Nanobody designs against a sarcosine oxidase gamma subunit

The target was a sarcosine oxidase gamma subunit family protein from Rhodobacterales: MSDLKPLTPLGGDIARLDQIGVLRIAENPNLAIASLAARKGRSADVAQTVKAALQIELPQPGKSRRTVTHTVWWMGPDQWMLSAEHNAHELLADEVKAIVGDAASVTEQTDAWCCFEVSAHCEHGAASSEAALFALFERLCAVDVSQMVVEDATRTSIHHTGCFLIRKEDGFCVIGPRSSAGSLHHALVEVAGGLG

The starting nanobody, numbered sequentially like the target: QVQLQESGGGLVQAGGSLRLSCAASGSSLSGFIMDWDRQAPGKQRELVATIDTGDVMNYADSVKGRFTISRDNAKNTVYLQMNSLKPEDTAVYYCNAARLSFSGRFEDYWGQGTQVTVSS

Here is the predicted structure of the unmutated complex.
């Protein structure tokens, strides 16, 4: 008999959660992801329909937006990514395509990406926890993360892997190619272990 | 949802040993990071030991080599074996379980704590 199980981007049965000093690094395999590319001259129509249906504004360059149910971040001119909880939105790309119709190209992206949530164990006060997060990313990428505010979303490179970095209230989300999940995870954990 | 109960604290002479237990109900611990923290009177709570979902263990420098964290998923219990105890180990010891919510935020669950007192 066969026992079919979905594997996380790191190839495990359950999400990998790591604690290294005060830093917590978590694989988040529970996202449905779709890309959205407005067709020429149609960006206003796309923004209108997305706002009407999902109650979310399409973000400007360098930004993300979030509701209780959806996150959107800017990818490039007239291009965005959307994510939602996979269990609630298993067919996210189809849902988004129904909303925008012929105004945009919508592509299923769930299996193209991995996501790591990075935060700090906060029993020593928020300033100490924030310092550990900033120290980690200063060693991982060229972005000065101390200048990022909540909802900032930027492209960067972590050990030669192109990824998105999104500032959240309690930390950062790193979104990279699924095929690079092992190398991104290794970079996060190895550098966190060296901060000691 | 997850409830944690510490036990095994008490009074012990310096150089002695204690084993703390943290029993969980309401959910399996296999998908959680498990921590032991401690708080001495008038001091900030400090992280003592962790065991992550891959069973990788980490310790504060002040306890390394003397304390051992372990987990028994079949009993849904986490342990802290404390050897070569010193008076400075006197504190309330807390168990914590942490997992990632659907929204990508860590959720922490804390026990009520157990007192450890090391006399000289």
């Amino acid at each position: 008999m066969s026992d079919l199980k979905p594997l996380t981007p790191l190839g495990g049965d359950i999400a990998r959660l790591d604690q290294i000093g005060v830093l917590r690094i978590a694989e988040n395999p529970n996202l449905a992801i779709a890309s959205l590319a407005a067709r020429k001259g149609r960006s206003a129509d796309v923004a209108q329909t997305v706002k009407a249906a999902l109650q979310i504004e399409l973000p400007q360059p360098g930004k993300s937006r979030r509701t209780v149910t959806h996150t959107v971040w800017w990818m490039g001119p007239d291009q965005w990514m959307l994510s939602a909880e996979h269990n609630a939105h298993e067919l996210l790309a189809d849902e988004v395509k129904a909303i925008v119709g012929d105004a945009a190209s919508v592509t299923e992206q769930t299996d193209a990406w991995c996501c790591f949530e990075v935060s700090a164990h906060c029993e020593h006060g928020a300033a100490s926890s924030e310092a550990a997060l900033f120290a980690l990313f200063e060693r991982l990428c060229a972005v000065d993360v101390s200048q990022m505010v909540v909802e900032d979303a930027t492209r960067t490179s972590i050990h030669h892997t192109g990824c998105f970095l999104i500032r959240k209230e309690d930390g950062f989300c790193v979104i990279g190619p699924r095929s690079s999940a092992g190398s991104l995870h290794h970079a996060l954990v190895e550098v966190a272990g060296g901060l000691g | 949802q997850v409830q944690l109960q510490e036990s095994g604290g008490g009074l012990v002479q310096a150089g002695g040993s204690l084993r703390l237990s943290c029993a969980a109900s309401g959910s399996s611990l296999s998908g959680f990071i498990m921590d032991w923290d401690r708080q001495a009177p008038g001091k900030q709570r400090e992280l003592v030991a962790t065991i992550d979902t891959g069973d990788v263990m980490n310790y504060a420098d002040s306890v390394k080599g003397r304390f051992t964290i372990s987990r028994d998923n079949a009993k849904n219990t986490v342990y802290l074996q404390m050897n070569s105890l010193k008076p400075e180990d006197t504190a309330v010891y807390y168990c914590n379980a942490a997992r990632l919510s659907f929204s990508g935020r860590f959720e922490d669950y804390w026990g009520q704590g157990t007192q450890v007192t090391v006399s000289s």

All structures and binding changes described here were predicted by computation, and none was measured.

The first design swapped the binder's asparagine 58 to tyrosine, in CDR2, and was predicted to be very harmful. Asn58 had hydrogen-bonded to the backbone of the target's Gln19. A bulky ring may not have fitted there, but the variant had no reliable pose to inspect.

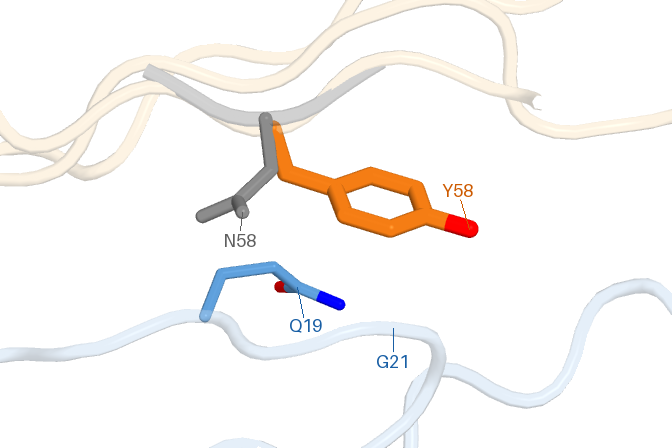
Asparagine 58 to tyrosine, overlaid on the earlier pose near Gln19 and Gly21, with the old side chain gray, the new one orange and target residues blue. Here and below, any dashes link polar atoms that lie close in one sampled model; some don't hold up in repeat predictions, and the text doesn't count them.

Swapping glycine 31 to leucine, in CDR1, came out as harmless in the prediction, with no real gain. Glycine had only grazed the target's Ile14 and Leu17, whereas leucine packed against Ile14. Elsewhere, the binder's Phe102 lost contact with the target's Asn30. The starting design remained the best design so far.

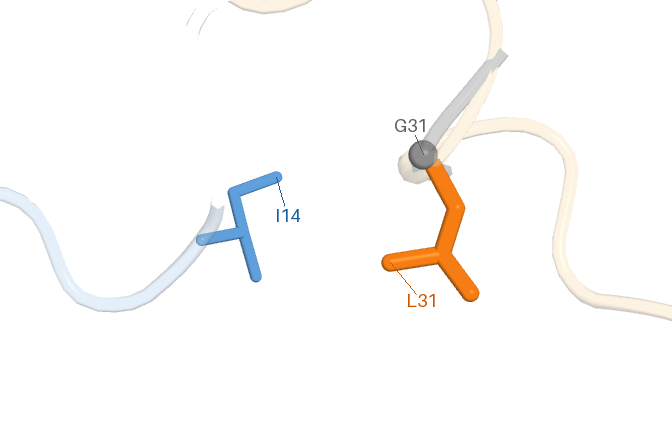
Glycine 31 to leucine, with the target's Ile14.

Next came leucine 100 to glutamate, in CDR3, which was predicted to be strongly harmful. Leu100 had rested on the target's Ala26, Asn28 and Glu117. No dependable pose emerged, but a partly buried carboxylate beside Glu117 would plausibly pay for both lost water and charge repulsion.

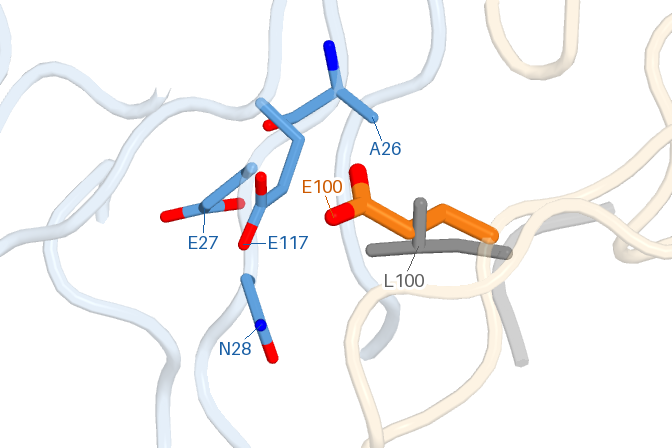
Leucine 100 to glutamate, overlaid on the earlier pose near Ala26, Asn28 and Glu117.

Further along CDR3, phenylalanine 102 to asparagine was predicted to be helpful. The ring had lain against the target's Asn30 and Glu85. Asparagine kept the packing on Glu85 and added a hydrogen bond to it, suggesting that this polar patch preferred an amide to a hydrophobic ring. This became the best design so far.

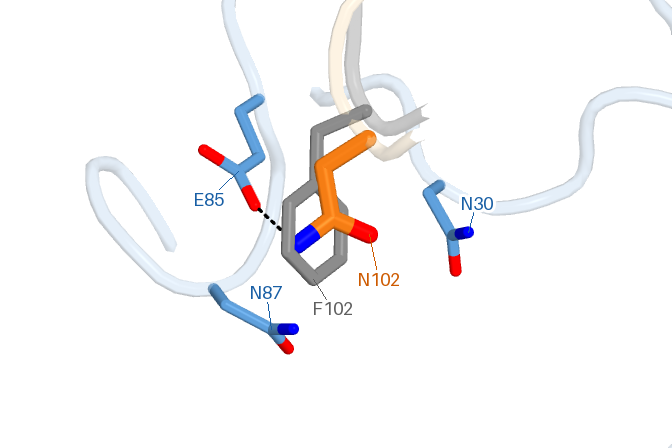
Phenylalanine 102 to asparagine, with Asn30, Glu85 and Asn87.

With Asn102 in place, aspartate 52 to isoleucine, in CDR2, was also predicted to help. Asp52 had formed a salt bridge with the target's Arg16 but sat close to the like charge of Asp18. Isoleucine simply packed on Asp18, so relief from repulsion may have outweighed the lost bridge. The binder's Asp35 and Thr50 also gained hydrogen bonds to the target's Gln19, although its Arg45 and Thr53 each lost a backbone bond. The swap was carried forward.

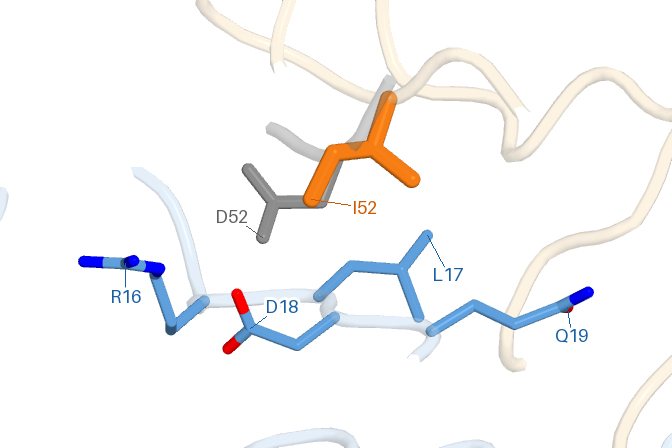
Aspartate 52 to isoleucine, with Arg16, Leu17, Asp18 and Gln19.

Taking isoleucine 52 to serine was predicted to be harmless. Serine also packed on the target's Asp18, and the binder's Thr53 gained backbone contacts with Ala15 and Leu17 while hydrogen bonds to Gln19 and His121 disappeared. Two such different residues faring alike suggested that losing the negative charge mattered more than size. Ile52 stayed for now.

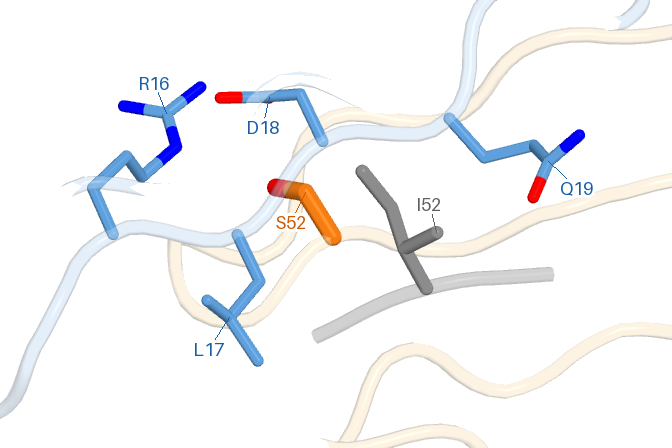
Isoleucine 52 to serine, with Arg16, Leu17, Asp18 and Gln19.

The next design combined serine 30 to arginine, isoleucine 33 to leucine and valine 56 to aspartate, and the prediction was that it would be harmful. Where serine had made no lasting contact, Arg30 formed a salt bridge with the target's Asp13 and packed on Ile14. Leu33, in CDR1, kept the target's Leu17 and Gln19 but traded Arg24 for Asp18. Asp56, in CDR2, only brushed Arg16. Both hydrogen bonds from the binder's Asp35 and Thr50 to Gln19 were lost. No single swap could be blamed, and none was kept.

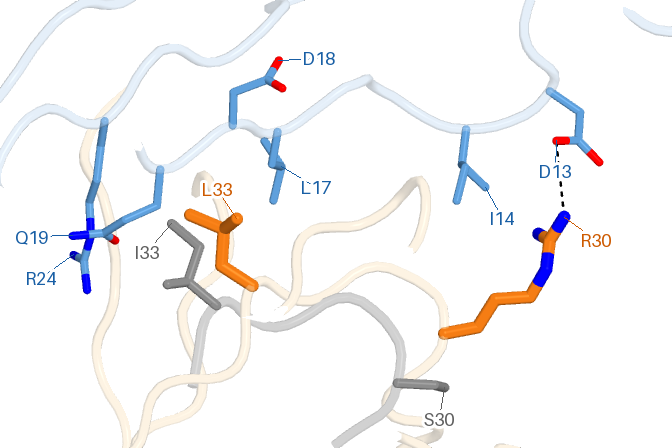
Isoleucine 33 to leucine and serine 30 to arginine, with Asp13, Ile14, Leu17, Asp18, Gln19 and Arg24.

Arginine 105 to glutamate, in CDR3, was predicted to do severe harm. Arg105 had made a salt bridge with the target's Glu169, despite lying near Arg66. The variant could not be placed with confidence, but reversing the charge probably turned attraction into repulsion near Glu169 and Asp170.

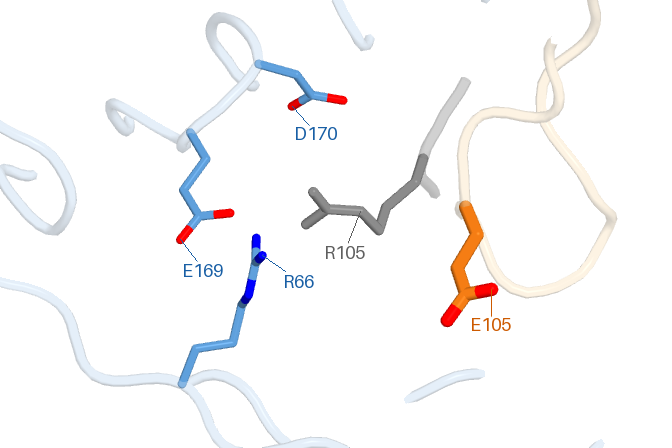
Arginine 105 to glutamate, overlaid on the earlier pose near Arg66, Glu169 and Asp170.

Together, isoleucine 33 to phenylalanine, arginine 99 to lysine and arginine 105 to threonine were predicted to be harmful. Phe33 covered the same target residues as isoleucine, and Lys99, in CDR3, lost arginine's faint touch on Leu17. Thr105 gave up the salt bridge and merely skimmed the target's Arg66 and Asp170. That loss was a plausible cause, though this design did not isolate it.

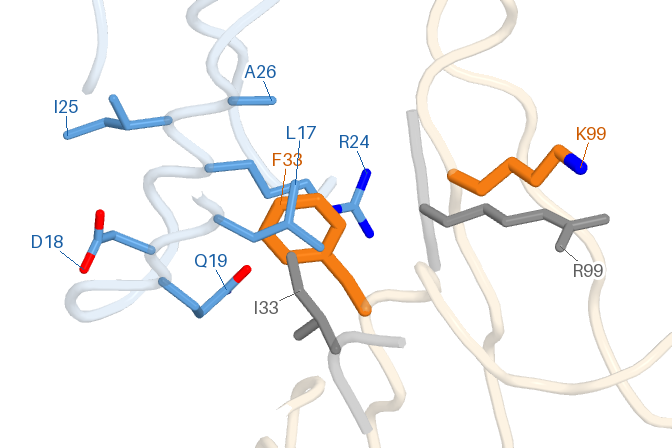
Isoleucine 33 to phenylalanine and arginine 99 to lysine, with Leu17, Asp18, Gln19, Arg24 and Ala26.

Another design joined isoleucine 33 to leucine, isoleucine 52 to serine and valine 56 to aspartate, and was predicted to be helpful. Leu33 now packed on the target's Leu17, Asp18, Gln19 and Arg24, and Ser52 stayed against Asp18. Unlike valine, Asp56 engaged the target, forming a salt bridge with Arg16, albeit near Asp18. The binder's Thr53 gained backbone hydrogen bonds to Ala15 and Leu17, while its framework lost contacts with His121.

Leu33 and Asp56 had fared poorly alongside Arg30 and Ile52, so their value seemed to depend on their neighbors. All three swaps passed into the new best design so far.

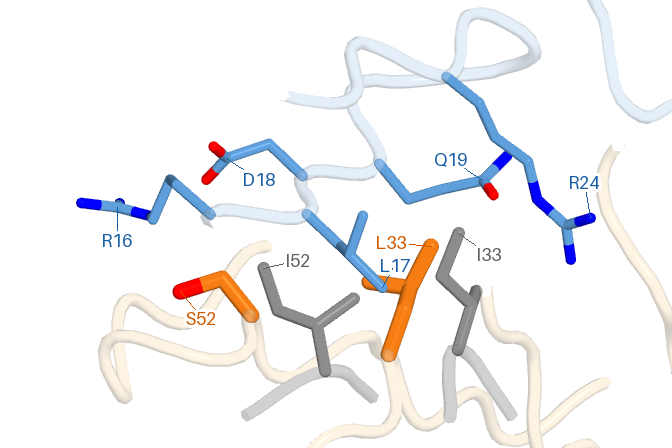
Isoleucine 33 to leucine and isoleucine 52 to serine, with Arg16, Leu17, Asp18, Gln19 and Arg24.

For aspartate 108 to asparagine, in CDR3, the predicted effect was harmful. A salt bridge with the target's Arg24 became a hydrogen bond, and the binder's Arg105 lost the bridge it had by then formed with the target's Asp170. Since the two side chains are nearly the same shape, the charge was probably what counted.

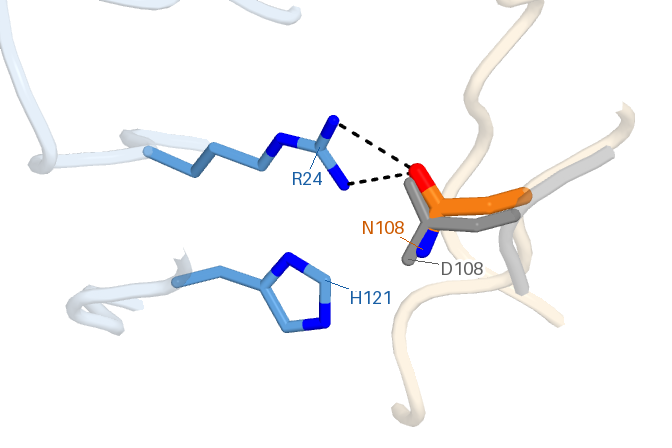
Aspartate 108 to asparagine, with Arg24 and His121.

Swapping leucine 33 to tyrosine, threonine 53 to glutamate and aspartate 56 to threonine all at once was predicted to be very harmful. The original residues had supplied packing around the target's Leu17, backbone hydrogen bonds to Ala15 and Leu17, and the Arg16 salt bridge. With no trustworthy pose, the damage could not be apportioned.

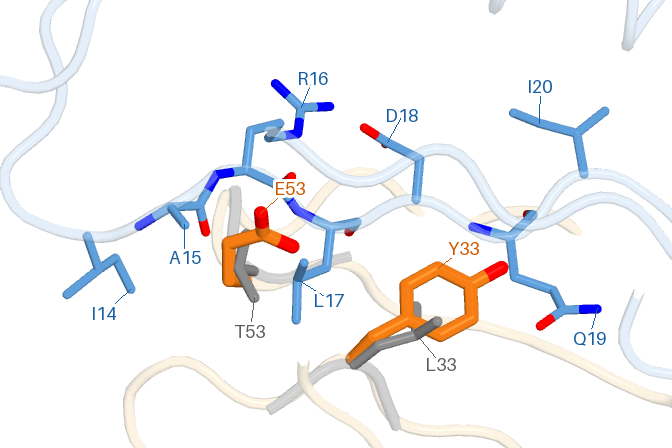
Leucine 33 to tyrosine and threonine 53 to glutamate, overlaid on the earlier pose near the target's Ile14 through Ile20.

Alanine 98 to proline, in CDR3, was computed to be harmful. Alanine had lightly touched the target's Leu17 and Arg24, and proline packed on Arg24. However, the binder's Leu33 lost Asp18 and Arg24, and its Thr53 lost the backbone pairing with Leu17. The rigid ring may have displaced the neighboring loops.

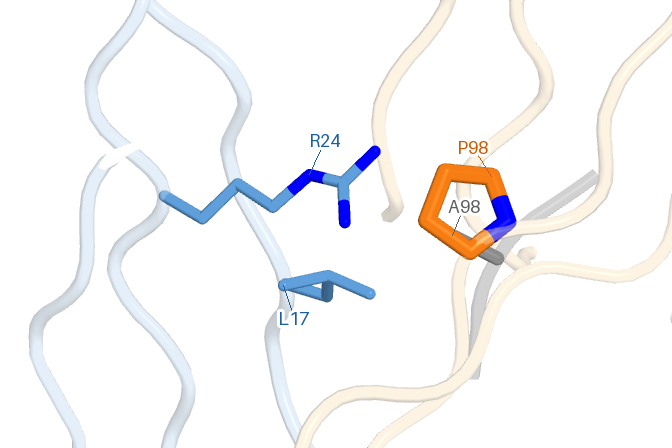
Alanine 98 to proline, with Leu17 and Arg24.

Phenylalanine 106 to tyrosine, also in CDR3, was predicted to be severely harmful. Both rings packed on the target's Leu17, Arg24 and Ala26, so the direct contacts did not explain it. The binder's Asp35 and Arg105 lost their salt bridges to Arg24 and Asp170, hinting that the added hydroxyl disturbed a close fit.

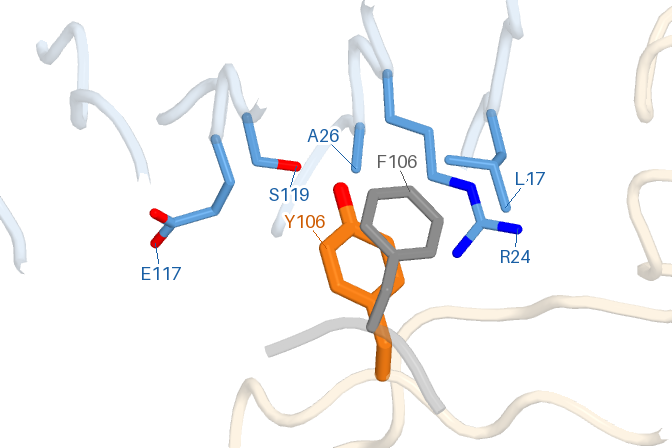
Phenylalanine 106 to tyrosine, with Leu17, Arg24, Ala26, Glu117 and Ser119.

Threonine 53 to glycine, in CDR2, carried a prediction of great harm. Thr53 had packed on the target's Leu17 and hydrogen-bonded to the backbone of Ala15 and Leu17, whereas glycine scarcely reached Leu17. The binder's Leu33 and Ser52 also came away from Asp18. Despite new hydrogen bonds elsewhere, the loop had apparently lost an anchor.

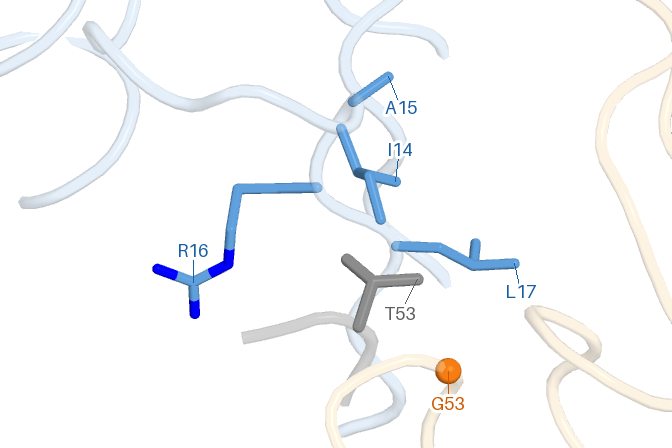
Threonine 53 to glycine, with Ile14, Ala15, Arg16 and Leu17.

The best design overall carried Leu33, Ser52, Asp56 and Asn102. It had a confidently modelled interface and was predicted to bind far better than the start: QVQLQESGGGLVQAGGSLRLSCAASGSSLSGFLMDWDRQAPGKQRELVATISTGDDMNYADSVKGRFTISRDNAKNTVYLQMNSLKPEDTAVYYCNAARLSNSGRFEDYWGQGTQVTVSS

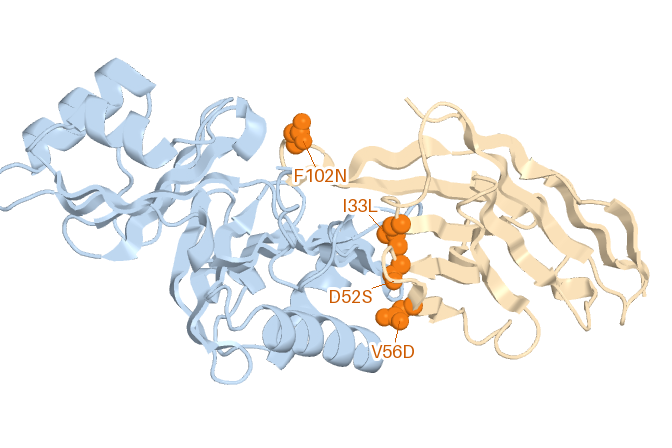
The final complex, with the target pale blue, the binder pale orange and the side chains changed from the start as orange spheres.

The predictions favored a binder that held the target from Ala15 to Gln19, with threonine at binder position 53 bonding to the backbone and an uncharged residue at 52 beside Asp18. Leucine at 33 and aspartate at 56, facing Arg16, were favored in combination with Ser52. Around the target's Arg24 and Ala26, the preferred pattern was hydrophobic packing from the binder's Leu100 and Phe106, with salt bridges from its Asp35 and Asp108. Acidic target residues were best met by asparagine at 102, for Glu85, and arginine at 105, for Glu169 or Asp170.

The predictions argued against acids at binder positions 52, 100 and 105, tyrosine at 58 or 106, proline at 98, glycine at 53 and loss of the charge at 108.